# Designing a nanobody against the protease Prp

Target, the ribosomal processing cysteine protease Prp from Eubacteriales: MITVTVFNKNNKIVGVQLEGHAEFGRRGRDIVCSAVSILYINLVNSLENFTDDEKELNGDKKINFQNVILKSMPSDKAELLFQSFLLGITTIEEKYGRKYILILNQEV

Starting nanobody, numbered sequentially along the chain like the target: QVQLVESGGGLVQAGGSLRLSCAASGFTGPIPAMYWYRQAPGKEREWVAAIYSFLGTKEYADSVKGRFTISRDNAKNTVYLQMNSLKPEDTAVYYCYVISSTAYWGQGTQVTVSA

Predicted complex (target, then binder):
């Protein structure tokens, strides 16, 4: 199962976090991990190339952990990119089922 | 801005039925997914059902499959949970959870199923 955490502040997304294993036996997991990974990579690249928002990137391959967190409230462009990411994640959840993706909300 | 108001909870005998509603207000954009969660006393909050806007897919936890039905009124931005064949173990606070521009939780509605 992949856990996608959406960090909120004042009703806006200020970051996202990916946790979990593309692990063991379930046919759909590898496809789901690949889809989530490309959405995350695209989000980070888009934030870097299309916005001036300052951000922190963290990752640890040993525990399958990655996040991107803005240092300030999002610009309009960053907000749209986070919303697009969340739309993509909910589309993957719909297509493959909640067995493989869990979306969490965390107020910061 | 966005507010979620659950209603329809109450006390019901085992084998009975209830229909929960969650009305979203202050909502100006599309709602790609709406969910029901529940939390029994002394337990963690658990997912119950989901409905999605893109394909219209409905999904259920194994513990409620065949007994619960999620549905949605797009004109009213309202999600429903029809709960049939209720069991004492269905006793919990039921929460609406909506994903839109970000994620929102409702306040919860109590469902109590007596033996």

All structures here are predicted, and every verdict on binding is computed from them rather than measured.

## The CDR2 loop

Problem: What is the predicted effect on binding of mutating the binder's tyrosine 52 to phenylalanine?

Solution: Neutral, so the starting design remains the current lead. Tyr52 packs against Glu93 and Glu94 on a target helix and hydrogen bonds to Glu93. Phenylalanine loses that bond but keeps the packing, which suggests the ring matters more than its hydroxyl. Elsewhere, binder Ala33 meets target Thr90, and binder Glu59 stops packing against target Arg98.

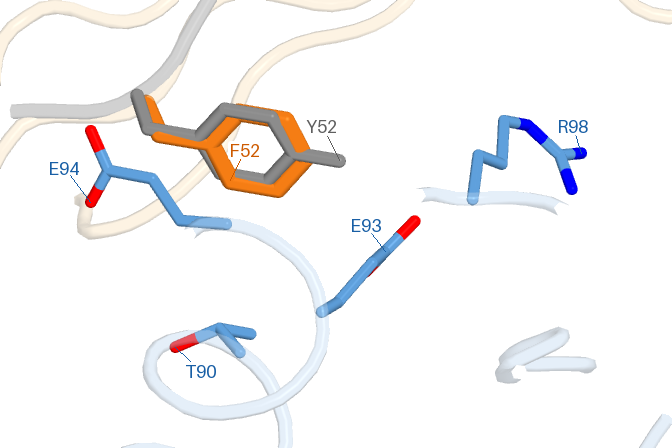
Tyrosine 52 to phenylalanine near target Thr90, Glu93, Glu94 and Arg98, with the old side chain gray, the new one orange and target residues blue. These views use one predicted model apiece and draw its polar contacts as dashes; the text counts only contacts that most of the models share.

Problem: Mutating the binder's glycine 56 to asparagine improves predicted binding. Agree or disagree?

Solution: Disagree; it is predicted to bind worse. The backbone of Gly56 hydrogen bonds to target Glu94, whereas the asparagine design cannot be placed reliably on the target. Glycine may allow a tight turn or close approach that a side chain disturbs.

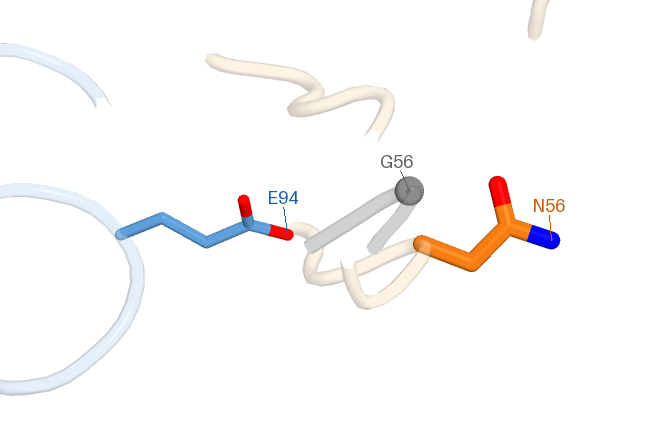
Glycine 56 to asparagine, beside target Glu94.

## The CDR3 and CDR1 loops

Problem: What happens to predicted affinity when the binder's alanine 103 is mutated to glutamine?

Solution: Predicted affinity falls. In CDR3, Ala103 rests against Asn105 on a target strand and hydrogen bonds to it through the backbone. The glutamine design yields no dependable model of the complex, so contacts cannot explain why this flexible, polar side chain fares badly.

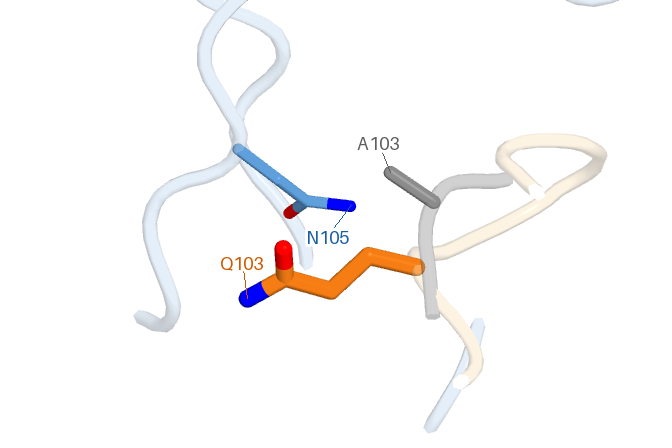
Alanine 103 to glutamine, beside target Asn105.

Problem: What consequence does mutating the binder's serine 101 to leucine have for modelled binding?

Solution: Essentially none. Ser101 only grazes target Ile13, Gln83 and Leu86. Leucine reaches far enough to pack against Gln83, but a hydrophobic group against this polar residue apparently adds little.

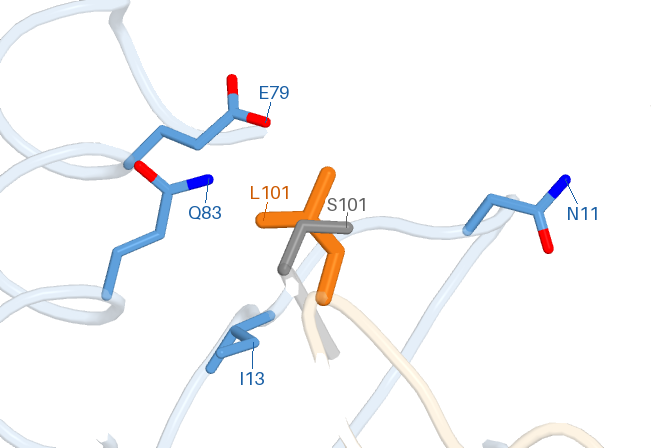
Serine 101 to leucine, with target Asn11, Ile13, Glu79 and Gln83.

Problem: How does mutating the binder's serine 101 to threonine affect predicted binding?

Solution: Neutral. Where serine makes glancing contact, threonine packs against target Gln83, hydrogen bonds to the backbone of target Asn11 and forms a backbone-to-backbone bond with target Ile13. These bonds may merely replace bonds to water. Serine stays.

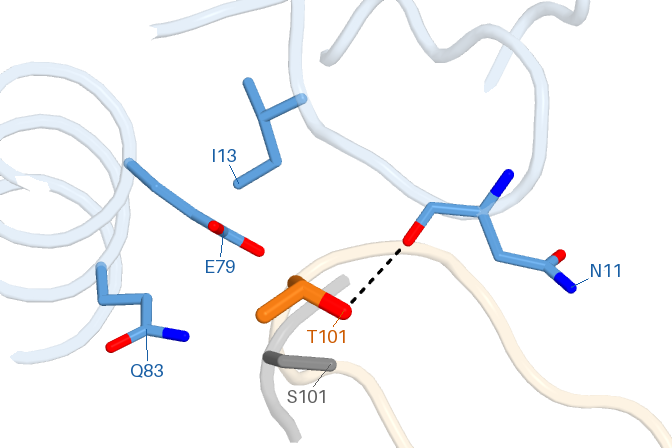
Serine 101 to threonine, with target Asn11, Ile13, Glu79 and Gln83.

Problem: The design with binder proline 32 mutated to leucine is predicted to outdo the current lead. Agree or disagree?

Solution: Agree, it is predicted to bind better and becomes the current lead. In CDR1, Pro32 just brushes target Leu87 and Thr90. Leucine packs against both and against Leu86, probably shielding this hydrophobic face of the helix from water. Binder Tyr97 also gains packing against target Asn105 and a hydrogen bond to its backbone.

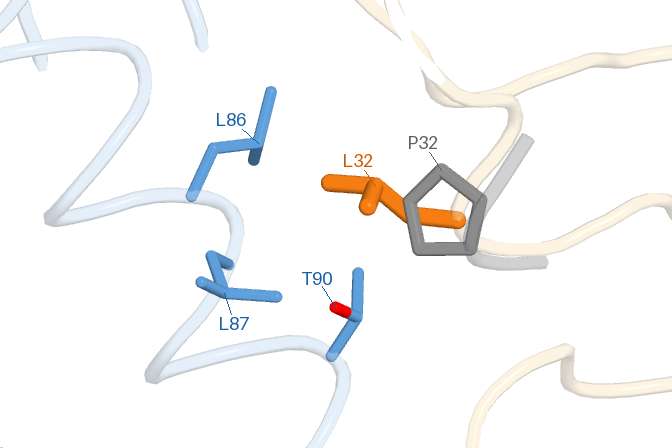
Proline 32 to leucine, facing target Leu86, Leu87 and Thr90.

## Along the target helix

Problem: What happens to predicted affinity when the binder takes both tyrosine 52 to arginine and isoleucine 99 to methionine?

Solution: Predicted affinity falls sharply. In the current lead, Tyr52 lies against target Glu93 and Glu94, while Ile99 in CDR3 packs against target Leu86 and Thr90. Arginine might seem a natural partner for glutamates, yet no convincing bound arrangement emerges. Both mutations swap a fairly rigid side chain for a flexible one, and either could be responsible.

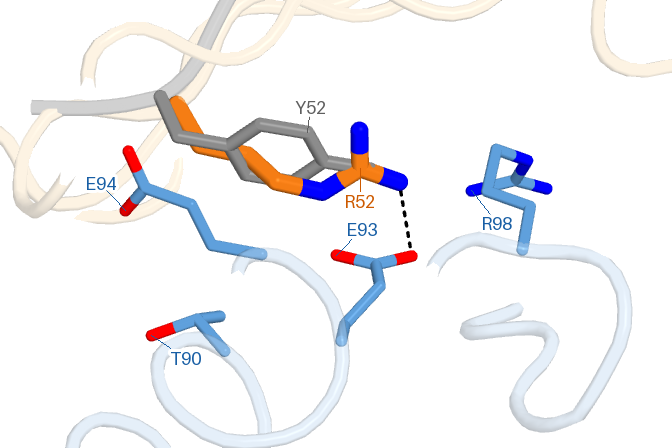
Tyrosine 52 to arginine, with target Thr90, Glu93, Glu94 and Arg98.

Problem: What follows for modelled binding if the binder combines tyrosine 52 to lysine with alanine 103 to tyrosine?

Solution: Modelled binding becomes much weaker. Ala103 in the current lead packs against target Asn105 and makes a backbone hydrogen bond to target Asn8, while Tyr52 engages the two glutamates. The mutant's position on the target is too uncertain to read contacts from. Loss of the ring at 52 is a plausible cause, but this pair does not isolate it.

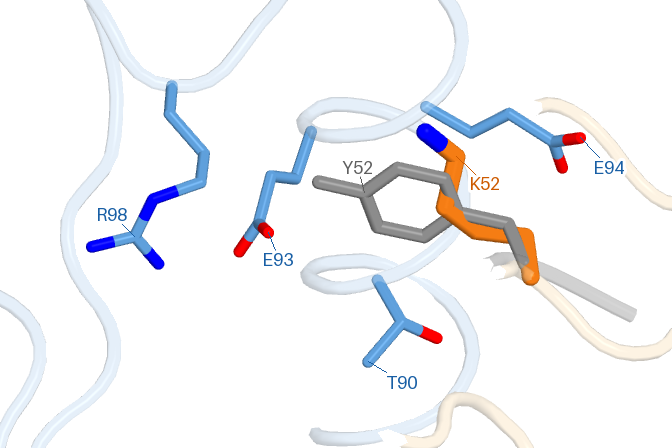
Tyrosine 52 to lysine, overlaid on the earlier design's pose, with target Thr90, Glu93, Glu94 and Arg98.

Problem: What is the predicted effect of mutating the binder's leucine 55 to phenylalanine?

Solution: Neutral, and leucine stays for now. Both residues pack against target Glu94 and hydrogen bond to it through the CDR2 backbone. A larger hydrophobic side chain finds no new partner, and the backbone bond needs no particular one.

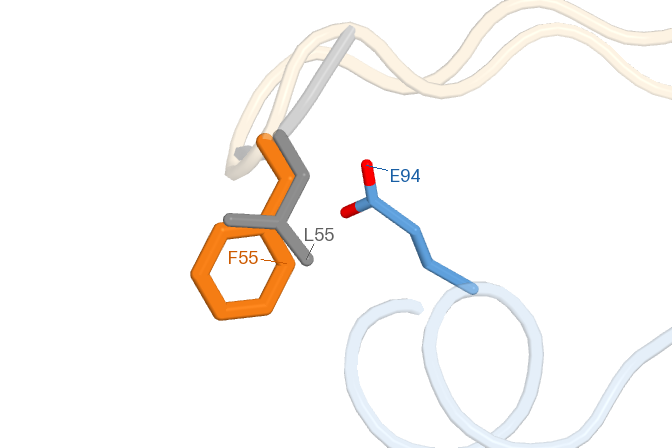
Leucine 55 to phenylalanine, beside target Glu94.

Problem: Mutating the binder's leucine 55 to glutamate gives a better predicted binder than the current lead. Agree or disagree?

Solution: Agree, predicted binding improves, and this design takes over as the current lead. Glu55 keeps leucine's packing and backbone hydrogen bond with target Glu94, but also brings two negative charges close together, which would normally be unfavorable. The contacts do not explain the gain.

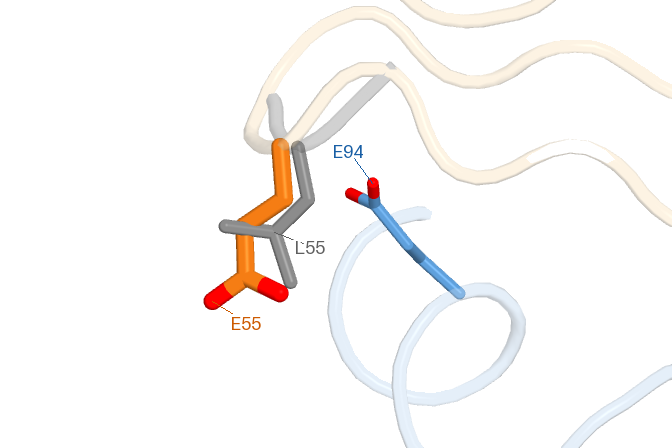
Leucine 55 to glutamate, beside target Glu94.

Problem: What happens to predicted affinity when the binder's leucine 32 goes to threonine and its tyrosine 52 to tryptophan?

Solution: Predicted affinity falls. Thr32 still packs against target Leu87, but loses Leu86 and trades packing against Thr90 for a hydrogen bond. Trp52 preserves tyrosine's contacts with target Glu93 and Glu94, hydrogen bond included, and also reaches Arg98. Poorer hydrophobic cover at 32 looks the likelier cause, although neither mutation is tested alone.

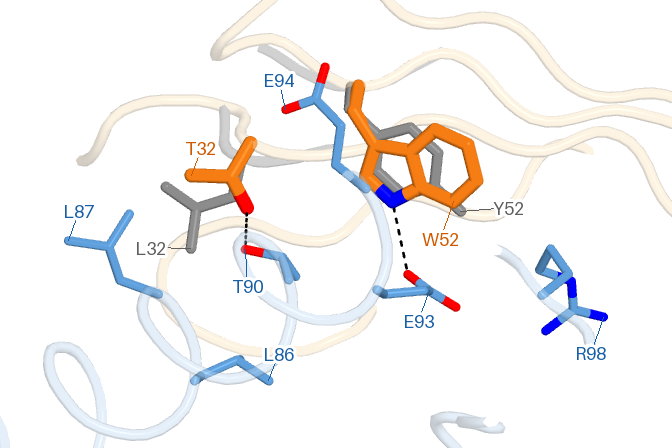
Leucine 32 to threonine and tyrosine 52 to tryptophan, with target Leu86, Leu87, Thr90, Glu93, Glu94 and Arg98.

Problem: What consequence does mutating the binder's tyrosine 52 to valine have for modelled binding?

Solution: Modelled binding becomes far weaker. Tyrosine's packing and hydrogen bonding on the helix give way to a complex that cannot be modelled with confidence. Since phenylalanine is tolerated, the missing hydroxyl is an unlikely explanation. Valine is probably too small to replace a flat ring lying across target Glu93 and Glu94.

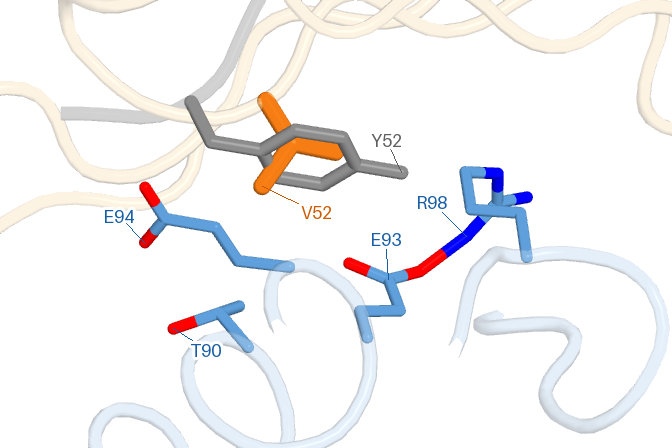
Tyrosine 52 to valine, with target Thr90, Glu93, Glu94 and Arg98.

Problem: What does mutating the binder's leucine 32 to glutamate do to predicted binding?

Solution: Negative, and strongly so. The packing against target Leu86, Leu87 and Thr90 disappears, and the nanobody settles in a different pose, where Glu32 only skims target Ile63. Burying a charge against the hydrophobic patch is presumably too costly.

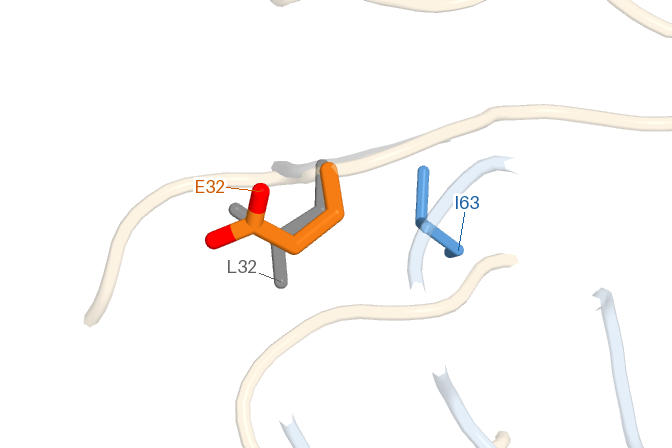
Leucine 32 to glutamate, with the two binders superimposed and target Ile63 drawn.

Problem: A binder with leucine 32 to tyrosine and glutamate 55 to leucine is predicted to beat the current lead. Agree or disagree?

Solution: Disagree; it is predicted to bind far worse. Tyr32 packs against target Leu87 and Thr90 but, like threonine, misses Leu86. Leu55 keeps the backbone bond and packing with target Glu94, yet undoes an earlier gain. That reversal probably accounts for part of the drop, and a poorer fit of the ring at 32 may add to it.

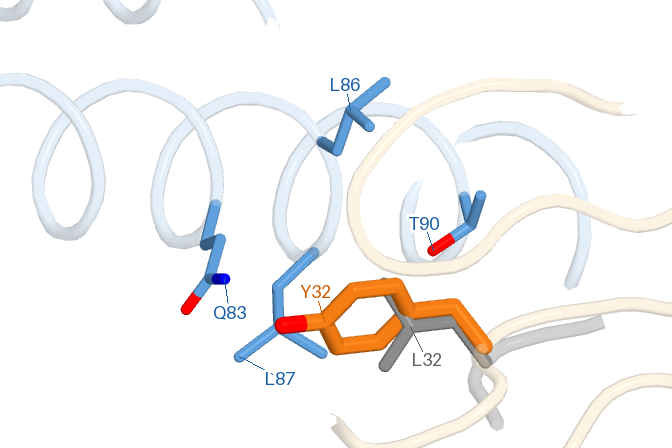
Leucine 32 to tyrosine, with target Gln83, Leu86, Leu87 and Thr90.

## The target strands and the helix flanks

Problem: What happens to predicted affinity when the binder takes phenylalanine 54 to leucine together with alanine 103 to tyrosine?

Solution: Predicted affinity rises, and both mutations pass into the current lead. Position 54 in CDR2 stays marginal, with phenylalanine brushing target Glu94 and leucine brushing Thr91 and Glu94. At 103, alanine offers packing and a backbone bond to target Asn105. Tyrosine spreads across target Val6, Asn8, Asn105, Gln106 and Glu107, hydrogen bonding to the backbones of the last two and to the Glu107 side chain. Binder Tyr97 exchanges bonds to the backbones of target Ile103 and Asn105 for one to the Asn105 side chain.

A broad ring with a polar tip suits these strands and is the likelier source of the gain, though it is not isolated. Its presence here also suggests that lysine at 52 was the trouble in the earlier pairing.

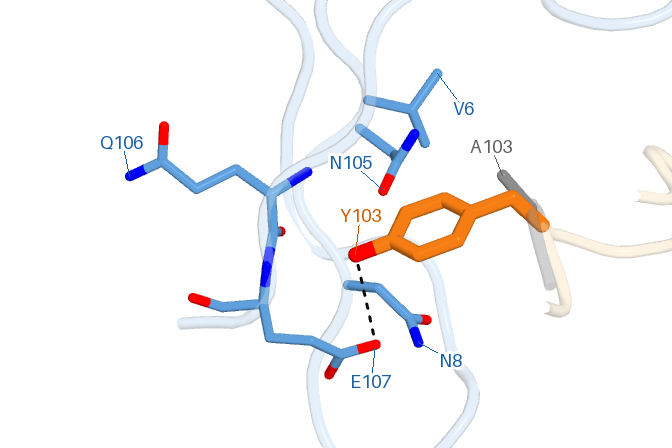
Alanine 103 to tyrosine, with target Val6, Asn8, Asn105, Gln106 and Glu107.

Problem: What follows for modelled binding when the binder's leucine 54 goes to serine and its tyrosine 103 to arginine?

Solution: Modelled binding becomes much weaker. The design gives up Tyr103's network on the target strands and Leu54's light touch on the helix, and no trustworthy pose remains. Arginine could in principle pair with target Glu107, but like glutamine it may be too flexible and polar here. Serine could share the blame.

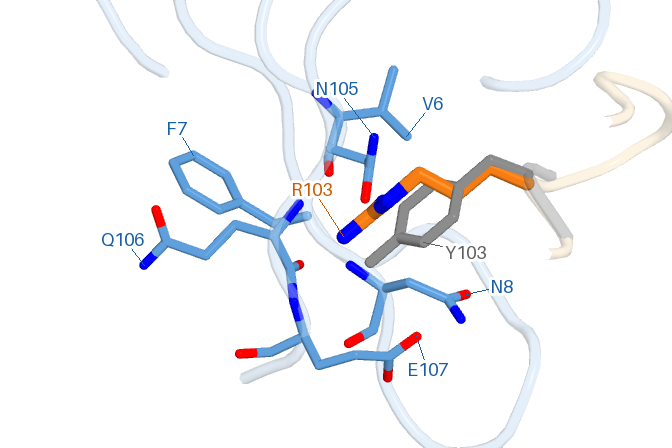
Tyrosine 103 to arginine, overlaid on the earlier design's pose, with target Val6, Phe7, Asn8, Asn105, Gln106 and Glu107.

Problem: What is the predicted effect of mutating the binder's glycine 29 to tyrosine?

Solution: Neutral, so glycine stays. Gly29 in CDR1 has no consistent contact with the target, while tyrosine packs against target Gln83. As at binder position 101, reaching this glutamine seems to earn little.

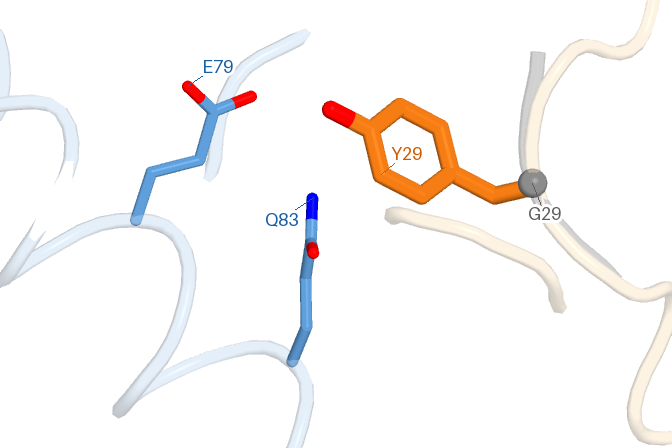
Glycine 29 to tyrosine, with target Glu79 and Gln83.

Problem: Mutating the binder's isoleucine 99 to tyrosine strengthens predicted binding. Agree or disagree?

Solution: Disagree; it is predicted to bind far worse. Ile99 packs against target Leu86, Thr90 and Ile103. Tyrosine keeps the first two and hydrogen bonds to the backbone of target Leu87, while binder Tyr103 picks up target Ile103. However, binder Leu32 loses all its packing on the helix. The larger ring appears to crowd out a valuable neighbor.

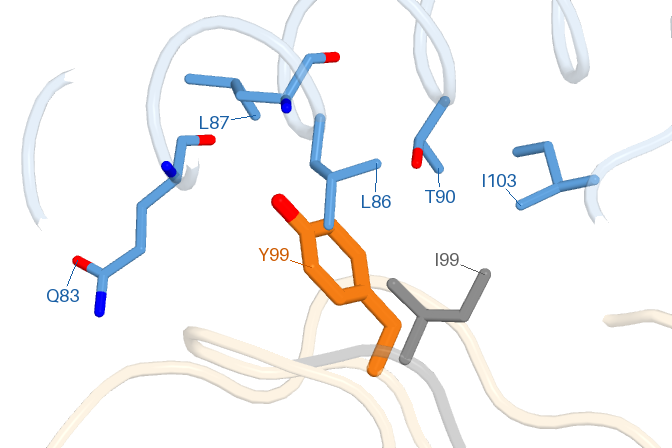
Isoleucine 99 to tyrosine, with target Gln83, Leu86, Leu87, Thr90 and Ile103.

Problem: What happens to predicted affinity when the binder's glutamate 59 is mutated to threonine?

Solution: Predicted affinity holds steady, and glutamate stays. In CDR2, Glu59 packs against Gly97 and Arg98 in a target loop and hydrogen bonds to the Arg98 backbone. The shorter threonine makes no lasting contact, so these interactions appear dispensable.

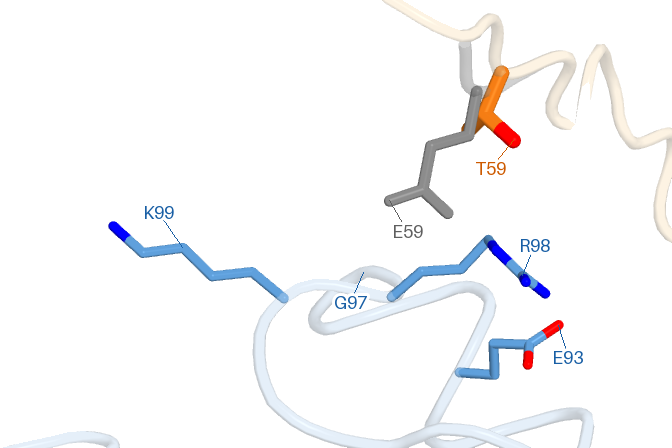
Glutamate 59 to threonine, with target Glu93, Gly97, Arg98 and Lys99.

## What the predictions favor

The best design carries proline 32 to leucine, phenylalanine 54 to leucine, leucine 55 to glutamate and alanine 103 to tyrosine. It is predicted to bind far better than the starting nanobody, with moderate confidence in the modelled interface.

Its sequence: QVQLVESGGGLVQAGGSLRLSCAASGFTGPILAMYWYRQAPGKEREWVAAIYSLEGTKEYADSVKGRFTISRDNAKNTVYLQMNSLKPEDTAVYYCYVISSTYYWGQGTQVTVSA

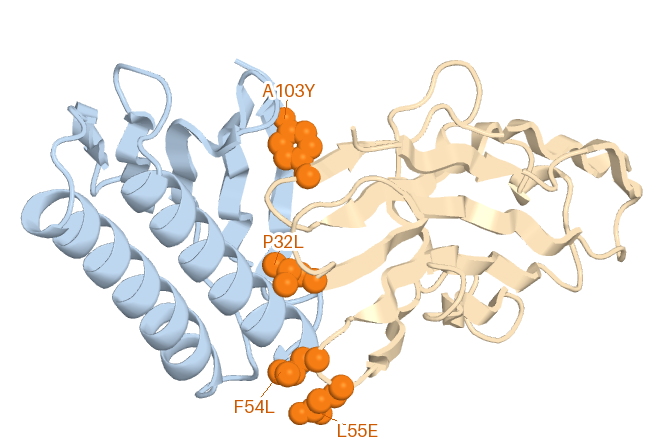
The whole final complex, with the target pale blue, the binder pale orange and side chains that differ from the start as orange spheres.

On the hydrophobic helix face formed by target Leu86, Leu87 and Thr90, the predictions favor aliphatic side chains that fit together, namely binder Leu32 and Ile99. Designs with a polar, charged or aromatic residue at 32, or tyrosine at 99, fare worse.

At target Glu93 and Glu94, they favor an aromatic ring at binder position 52, with the hydroxyl optional. Binder Glu55, Gly56 and Thr57 hold Glu94 through backbone hydrogen bonds. Glycine is worth keeping at 56, and glutamate is preferred at 55 for reasons that remain unclear. Binder Tyr35 also bonds to target Glu93, and framework Tyr37 and Trp47 meet target Arg98, though these positions are untested.

On the target strands, the favored design has binder Tyr103 spanning Val6, Asn8 and Asn105 through Glu107, supported by binder Tyr97, Thr102 and Trp105. Extra contact with target Gln83 brings no clear predicted benefit, and binder position 59 tolerates threonine. The predictions argue against shrinking the ring at 52, putting long polar side chains at 52 or 103 simply to pair with the target, and adding bulk that displaces Leu32.